# Fitting a nanobody to a DUF5666 protein

A lone histidine, able both to pack against a side chain and to hydrogen-bond with it, sits in a patch of beta strands on our target, a DUF5666 domain-containing protein from Parvularculaceae. The binder is a 117-residue nanobody. Every structure and outcome here is a computer prediction, with nothing measured in the lab.

Target: MLPPLRGALAVKLTGVSGFTGHGSVHYAAMEQGGVLTVSLSGVAGRRADIFADGERAASIAITNGRASATFSSTKGDKLPALADGAHIDIRQNGDIVLSGVLTRV

Starting nanobody: QLQLVESGGGLVQAGGSLRLSCTASGSAWLMGWFRQGPGKEREFVAVIVVPGDITYYVDSVKGRFTISRDNAKNTLYLQMNSLKSEDTAVYYCAALSDDDPDFSVYWGKGTRVTVSS

Modelled complex:
């Protein structure tokens, strides 16, 4: 039990529609907000958008097929509240390239 | 399996300071300190999200305790200043592994801190 850490959620993202990249998303739900960490590999281009339940949560820069970023609502980032079962997808140019479902760990 | 080993506990007078250490055998994305006082439930003390070093503390320790880590040594620290008798507890290191496909939570065995009046 982790008050004021109200929960930890995680997912391994896998490629969709023939995309072969991978991702790892962790979300630490705090009493007063949350912290989202995202790691991507095998994703082309220079940027991607992170969506949660159809809403754009953040944008992440890609260098040499890899990306890593941390977003914190307690540090002023706009993050939607995320819960167990939230659908996470990574989009580029309107296409979903990676997806998965957050589950409580 | 991620292994966590705490050290640095001991006996200290109220108003004193201690630094706890926790060495991890592998990578973690979330690490933290918890404590269990005599006859009490284990309670959250502090957490650090490893990418970005974002920290959060229980209100009773804010301004007195600082969580930090040394990435090169894979070691988590808890600097405890202005210690009070209510800080007496066994302190546990906890971590969520970023390499475990099941996202398991791992715990150390704990290190005892006793604050005397």
């Amino acid at each position: 039990m982790l008050p004021p850490l109200r929960g930890a959620l995680a997912v391994k993202l896998t490629g969709v529609s023939g995309f072969t990249g991978h991702g790892s998303v962790h979300y630490a739900a705090m009493e007063q907000g949350g912290v989202l960490t995202v790691s991507l590999s095998g994703v082309a281009g220079r940027r991607a958008d992170i969506f949660a339940d159809g809403e754009r949560a953040a944008s992440i820069a890609i260098t040499n097929g890899r990306a890593s970023a941390t977003f914190s609502s307690t540090k002023g980032d706009k993050l939607p509240a995320l819960a167990d079962g939230a659908h996470i997808d990574i989009r580029q140019n309107g296409d979903i390239v990676l997806s998965g479902v957050l589950t409580r760990v | 399996q991620l292994q966590l080993v705490e050290s640095g506990g001991g006996l200290v007078q109220a108003g004193g300071s201690l630094r706890l250490s926790c060495t991890a055998s592998g990578s973690a994305w979330l690490m933290g300190w918890f404590r269990q006082g005599p006859g009490k439930e284990r309670e959250f003390v502090a957490v650090i999200v490893v990418p970005g070093d974002i920290t959060y503390y229980v209100d009773s320790v804010k301004g007195r305790f600082t969580i930090s880590r040394d990435n090169a040594k894979n070691t988590l620290y808890l600097q405890m200043n202005s210690l009070k008798s209510e800080d007496t507890a066994v302190y546990y290191c906890a971590a969520l592994s970023d390499d475990d496909p099941d996202f398991s939570v791992y715990w150390g065995k704990g290190t005892r801190v006793t604050v005397s009046s």

Numbering runs sequentially along each chain, without an antibody scheme. Mutations are always in the binder, and each design builds on the best so far, the incumbent.

## 1. W29L

W29 sits in CDR1, the first binding loop. The starting nanobody has no reliable pose, so its contacts are unknown. Is leucine here something I'd regret ordering?

Result: Probably; predicted binding gets worse, and W29 stays. The variant has no reliable pose either, so contacts cannot explain the drop.

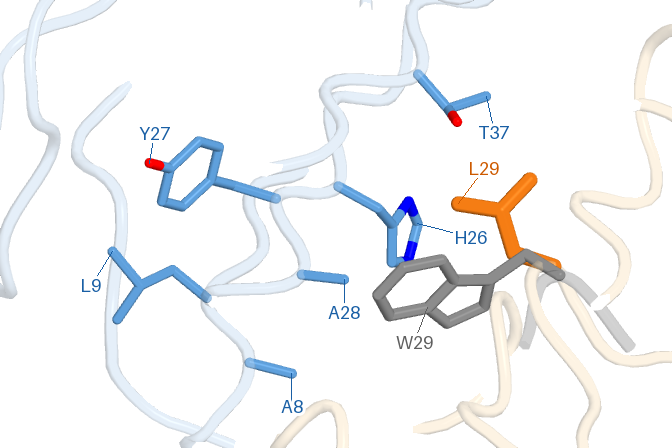
W29L near target H26, Y27 and A28, with the old side chain gray, the new one orange and target residues blue. Throughout, dashed lines are the polar contacts of just the one model drawn; a bond that most other predictions lack is treated as absent in the text.

## 2. W29L/F103L

This design repeats W29L and also replaces an aromatic ring in CDR3, again with no known contacts. Does it bind more or less avidly than the incumbent?

Result: Less avidly, the prediction says. The pose remains unresolved, and the second leucine fails to rescue the first.

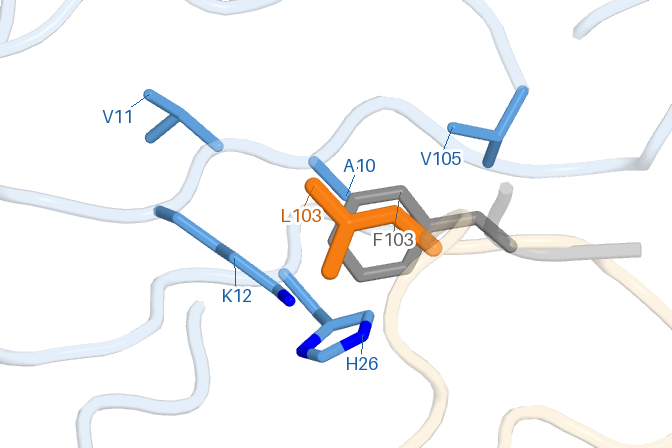
F103L beside target A10, V11 and K12.

## 3. P51R/F103N

P51 in CDR2 becomes charged and F103 becomes polar; neither has known partners. Does this push affinity up or down?

Result: Neither direction, it seems, in the model. There is still no trustworthy pose, and the starting design remains the incumbent.

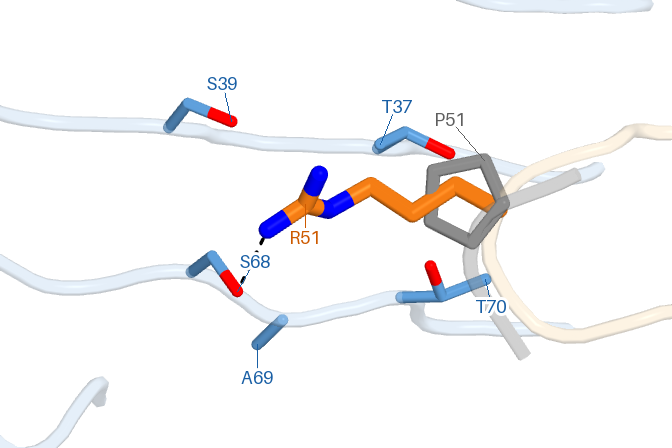
P51R beside target T37, A69 and T70.

## 4. L96Y/P101I

Two CDR3 residues with unknown contacts change, adding a ring at 96 and removing proline's backbone constraint at 101. Could this weaken the interaction?

Result: Unlikely; it is predicted to strengthen it, and both mutations carry forward. A pose emerges, with binder Y96 against target A8 and V105, while I101 finds no consistent partner. The tyrosine may anchor the loop, but either mutation could be responsible.

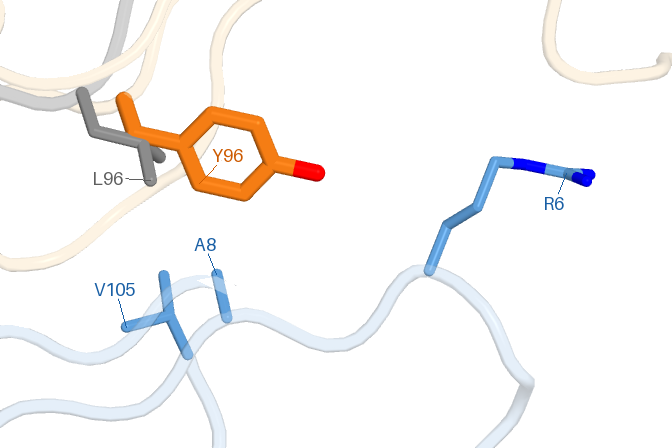
L96Y beside target R6, A8 and V105.

## 5. P51L

Binder P51 now rests against target T37. Is leucine a gain-of-affinity substitution?

Result: Yes, predicted affinity improves, making this the incumbent. L51 keeps target T37, reaches A69 and forms a backbone hydrogen bond to T70, although binder V47 loses target M30. Leucine probably helps through its longer reach and the backbone NH that proline lacks.

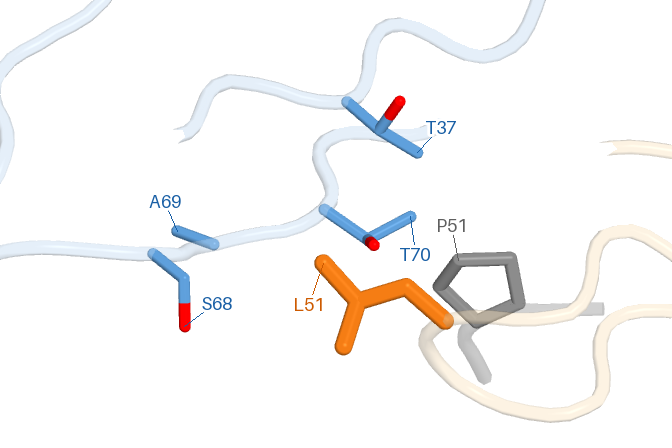
P51L beside target T37, S68, A69 and T70.

## 6. D98E/D102Y/F103A

In CDR3, D98 grazes target H26, D102 has no steady partner, and F103 covers target A10, V11 and K12. Would I regret ordering these three mutations?

Result: No, modelled binding improves, and all three are kept. Y102 lies against target V11, K12 and T103 and hydrogen-bonds to the K12 backbone. E98 only brushes target H26, as A103 does target V105.

Elsewhere, binder W29 gains a hydrogen bond to target H26, I54 reaches target K75 and I101 reaches target A10. Binder F44 loses target L5, and Y56 loses its bond to target S72. Shrinking residue 103 may make room for its neighbors, though the three effects cannot be separated here.

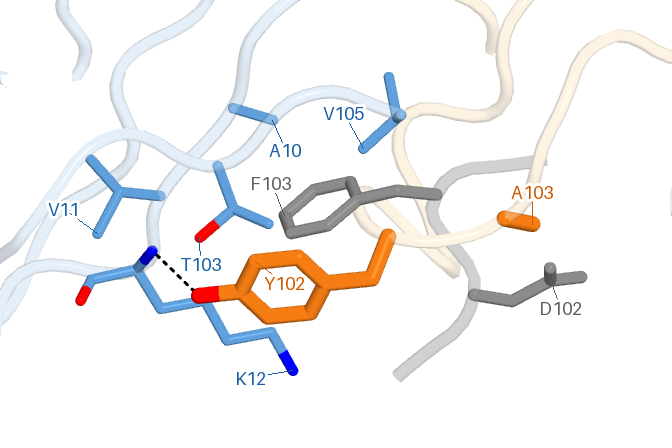
D102Y/F103A near target A10, V11, K12 and T103, with the old binder laid onto the new pose.

## 7. G52N/I54V/I101A

In CDR2, G52 skims target T70, and I54 touches target V35 and K75. I101 now nestles among target A10, V11, K12 and H26. Is binding more or less avid with all three replaced?

Result: Far less avid, by prediction, and no dependable pose remains. Trimming two isoleucines plausibly costs hydrophobic packing, but losing glycine's flexibility could also matter.

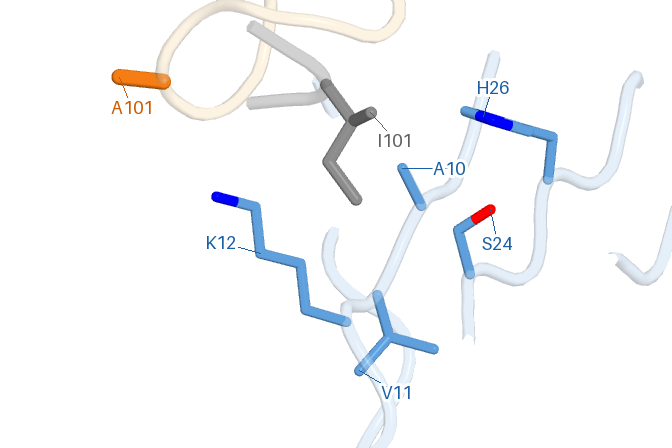
I101A laid onto the earlier design's pose, near target A10, V11, K12 and H26.

## 8. Y56K/I101L

Y56, just past CDR2, lies on target M30 and V35 and hydrogen-bonds to T74. It becomes lysine, while I101, in its niche by target A10 and H26, becomes its isomer. Does affinity go up or down?

Result: Down, and steeply, in the model. The pose is no longer reliable. A charge beside that greasy patch, altered branching at 101, or both could be to blame.

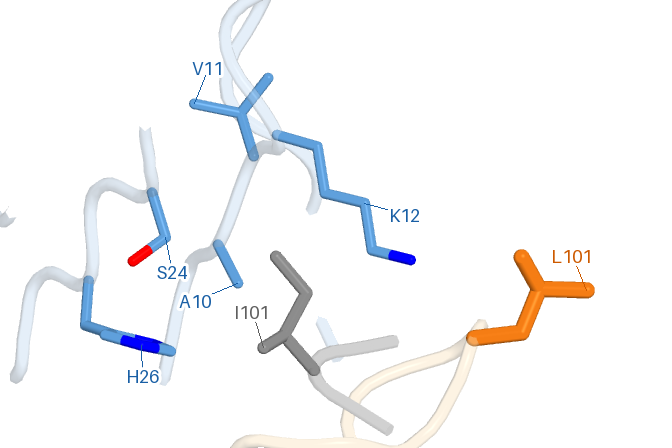
I101L laid onto the earlier design's pose, near target A10, V11, K12 and H26.

## 9. E98V

Binder E98 makes only glancing contact with target H26. Could valine weaken the interaction?

Result: Yes, it is predicted to, so E98 stays. V98 finds no steady partner, and binder L30 loses target A28. A polar side chain may better suit this spot beside the histidine.

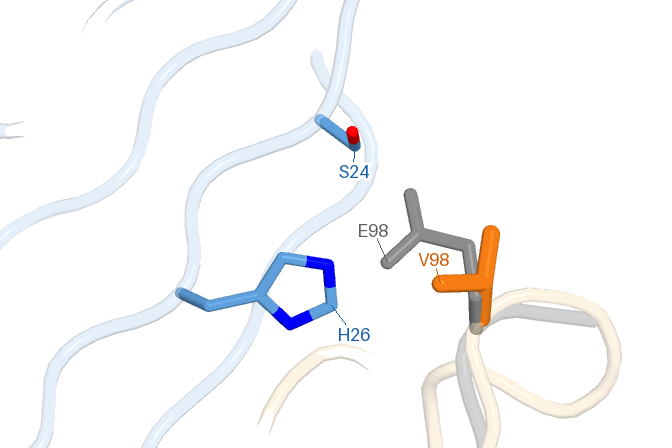
E98V beside target S24 and H26.

## 10. G52N/Y96V/S104M

Binder Y96 leans on target A8 and V105, while G52 and S104 just brush target T70 and V105, respectively. Does replacing all three gain affinity?

Result: No, computed affinity falls sharply, and the pose becomes uncertain. Losing the ring is a plausible cause, but this design isolates none of its mutations.

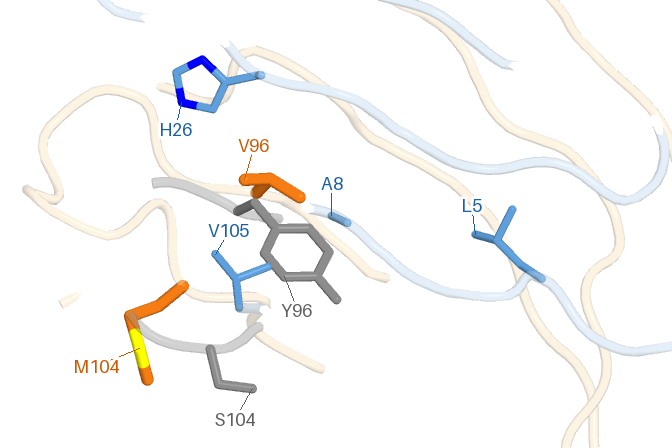
Y96V/S104M near target L5, A8, H26 and V105.

## 11. A103L

Little A103 hardly reaches target V105. Is a larger leucine something I'd regret ordering?

Result: Probably; predicted binding gets much worse. L103 touches target A10, but binder I101 loses target A10 and V11, and W29 loses its hydrogen bond to target H26. Bulk at 103 seems to compete with I101, as the original phenylalanine may have done.

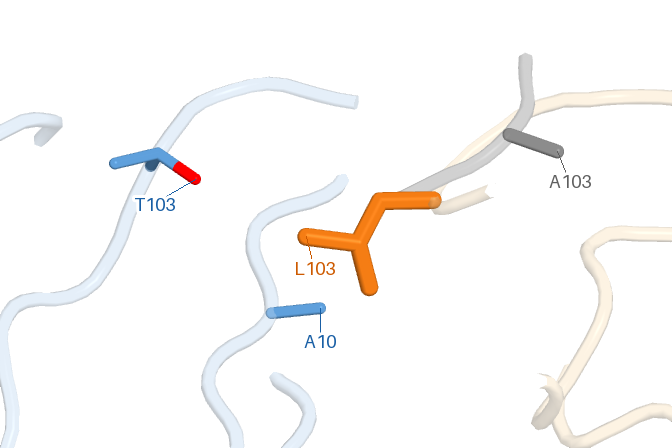
A103L beside target A10 and T103.

## 12. L30I/I101V

L30 in CDR1 contacts target L5 and A28, and I101 spans target A10, V11, K12 and H26. Do two conservative swaps make binding more or less avid?

Result: Much less avid, in the model. I30 keeps only target L5, and V101 only target K12. The pose shifts, bringing framework residues F34 and V47 onto the target's N-terminal stretch while binder W29, Y96 and Y102 each lose an interaction. Exact shape apparently matters at one or both positions.

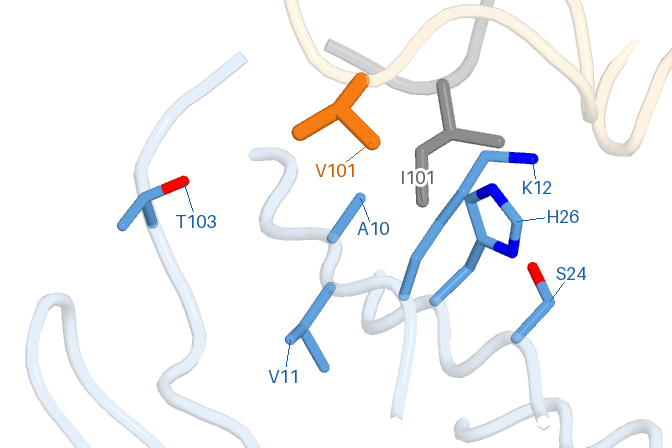
I101V beside target A10, V11, K12 and H26.

## 13. Y102W

Binder Y102 touches target V11, K12 and T103, with a hydrogen bond to the K12 backbone. Does a bigger aromatic push affinity up or down?

Result: Down, as computed. W102 contacts target A10 and T103 but gives up V11 and K12, hydrogen bond included. Tyrosine likely fits this strand more closely.

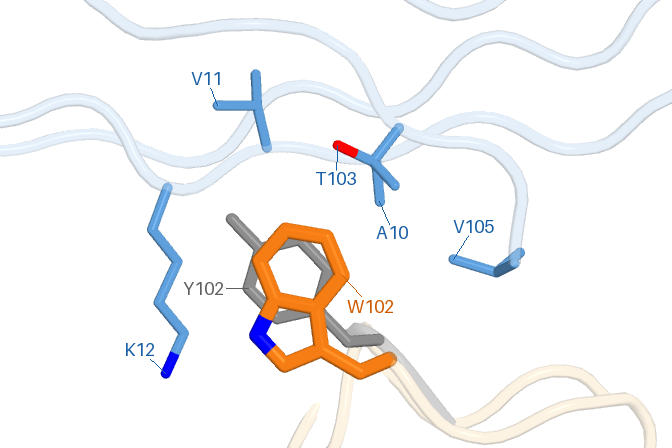
Y102W beside target A10, V11, K12 and T103.

## 14. Y96M

Binder Y96 sits against target A8 and V105. Could a flexible methionine weaken the interaction?

Result: Yes, the predicted loss is large. M96 touches the same two residues, yet binder Y102 loses target V11 and its bond to K12, and L30 loses target A28, while F34 picks up target L2. The rigid ring may hold the wider interface in register.

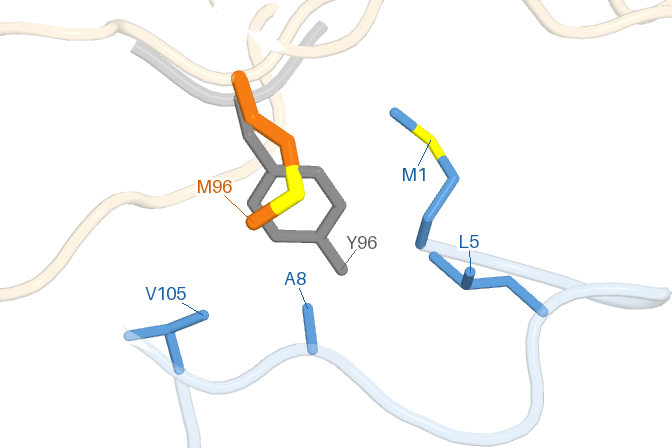
Y96M beside target L5, A8 and V105.

## 15. V105M

The binder's own V105, late in CDR3, has no lasting target contact. Is methionine a gain-of-affinity substitution?

Result: Yes, modelled affinity improves, and this replaces design 6 as the incumbent. M105 only grazes target L5, but binder F44 regains its packing there, so the benefit may be indirect.

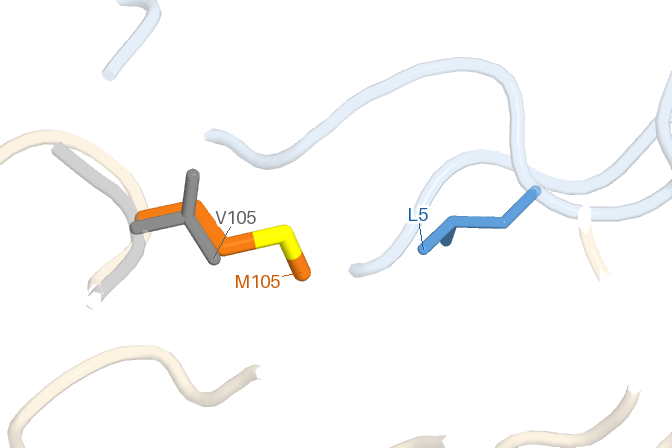
Binder V105M beside target L5.

## 16. S104P

Neighboring S104 has no steady partner in this incumbent. Would I regret ordering a proline here?

Result: Not really; predicted binding is about the same, and the incumbent keeps its serine. P104 brushes target V105, and binder L30 loses target A28. The position looks peripheral.

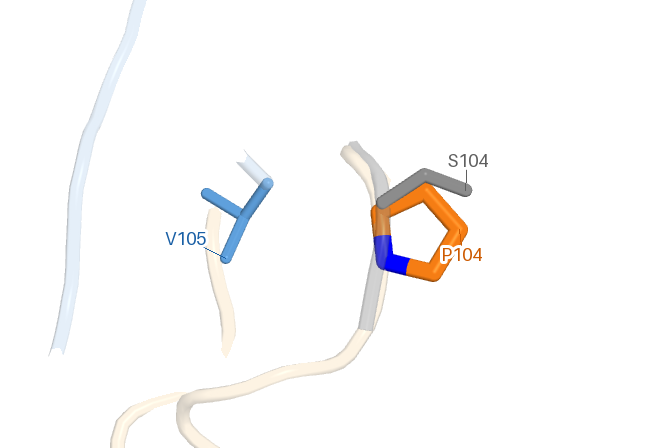
S104P beside target V105.

## 17. V50I/Y56F

V50 in CDR2 makes no steady target contact. Y56 rests on target M30, V35 and T74 and hydrogen-bonds to S72 and T74. With a longer residue at 50 and no hydroxyl at 56, is binding more or less avid?

Result: More avid, by prediction, and both mutations are kept. F56 retains the packing without either hydrogen bond, I50 still has no steady partner, and binder L30 loses target A28. The ring seems to matter more than the hydroxyl, but the contacts do not explain the gain or show which mutation provides it.

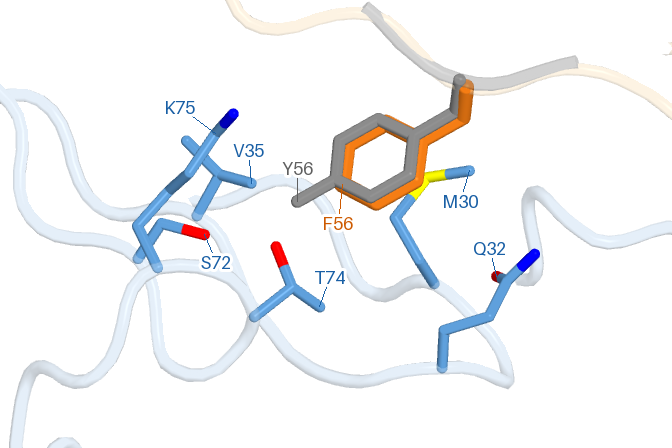
Y56F beside target M30, V35, S72 and T74.

## What this target wants

The best design is number 17, carrying V50I/P51L/Y56F/L96Y/D98E/P101I/D102Y/F103A/V105M. Its predicted binding is far better than the start's, and its interface is confidently modelled.

Final nanobody: QLQLVESGGGLVQAGGSLRLSCTASGSAWLMGWFRQGPGKEREFVAVIVILGDITFYVDSVKGRFTISRDNAKNTLYLQMNSLKSEDTAVYYCAAYSEDDIYASMYWGKGTRVTVSS

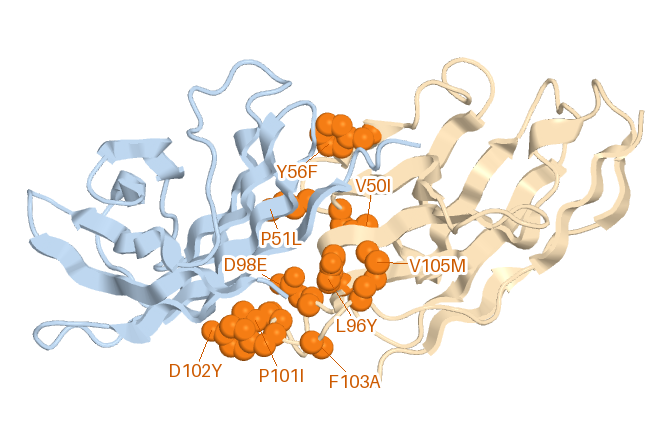
The final complex, with the target pale blue, the binder pale orange and side chains that differ from the start as orange spheres.

The predictions favor closely fitted hydrophobic packing, supported by a few hydrogen bonds. Around target H26, that means tryptophan at binder position 29 and glutamate at 98, both hydrogen-bonded to the histidine, plus isoleucine at 101 reaching across target A10, V11 and K12. Tyrosine is preferred at 96, against target A8 and V105, and at 102, bonded to the target K12 backbone.

Around CDR2, they favor leucine at 51, by target T37 and A69, and a nonpolar cover for target M30 and V35, supplied by binder F44, V47, V49, I54 and F56. Methionine at binder 105 helps from the edge.

The predictions argue against bulk at 103, leucine at 29, valine at 98 and the tested replacements for Y96 and Y102. Every design that replaces I101 also fares much worse, though always alongside other mutations. On this surface, a side chain appears to need a matching shape as well as hydrophobic character.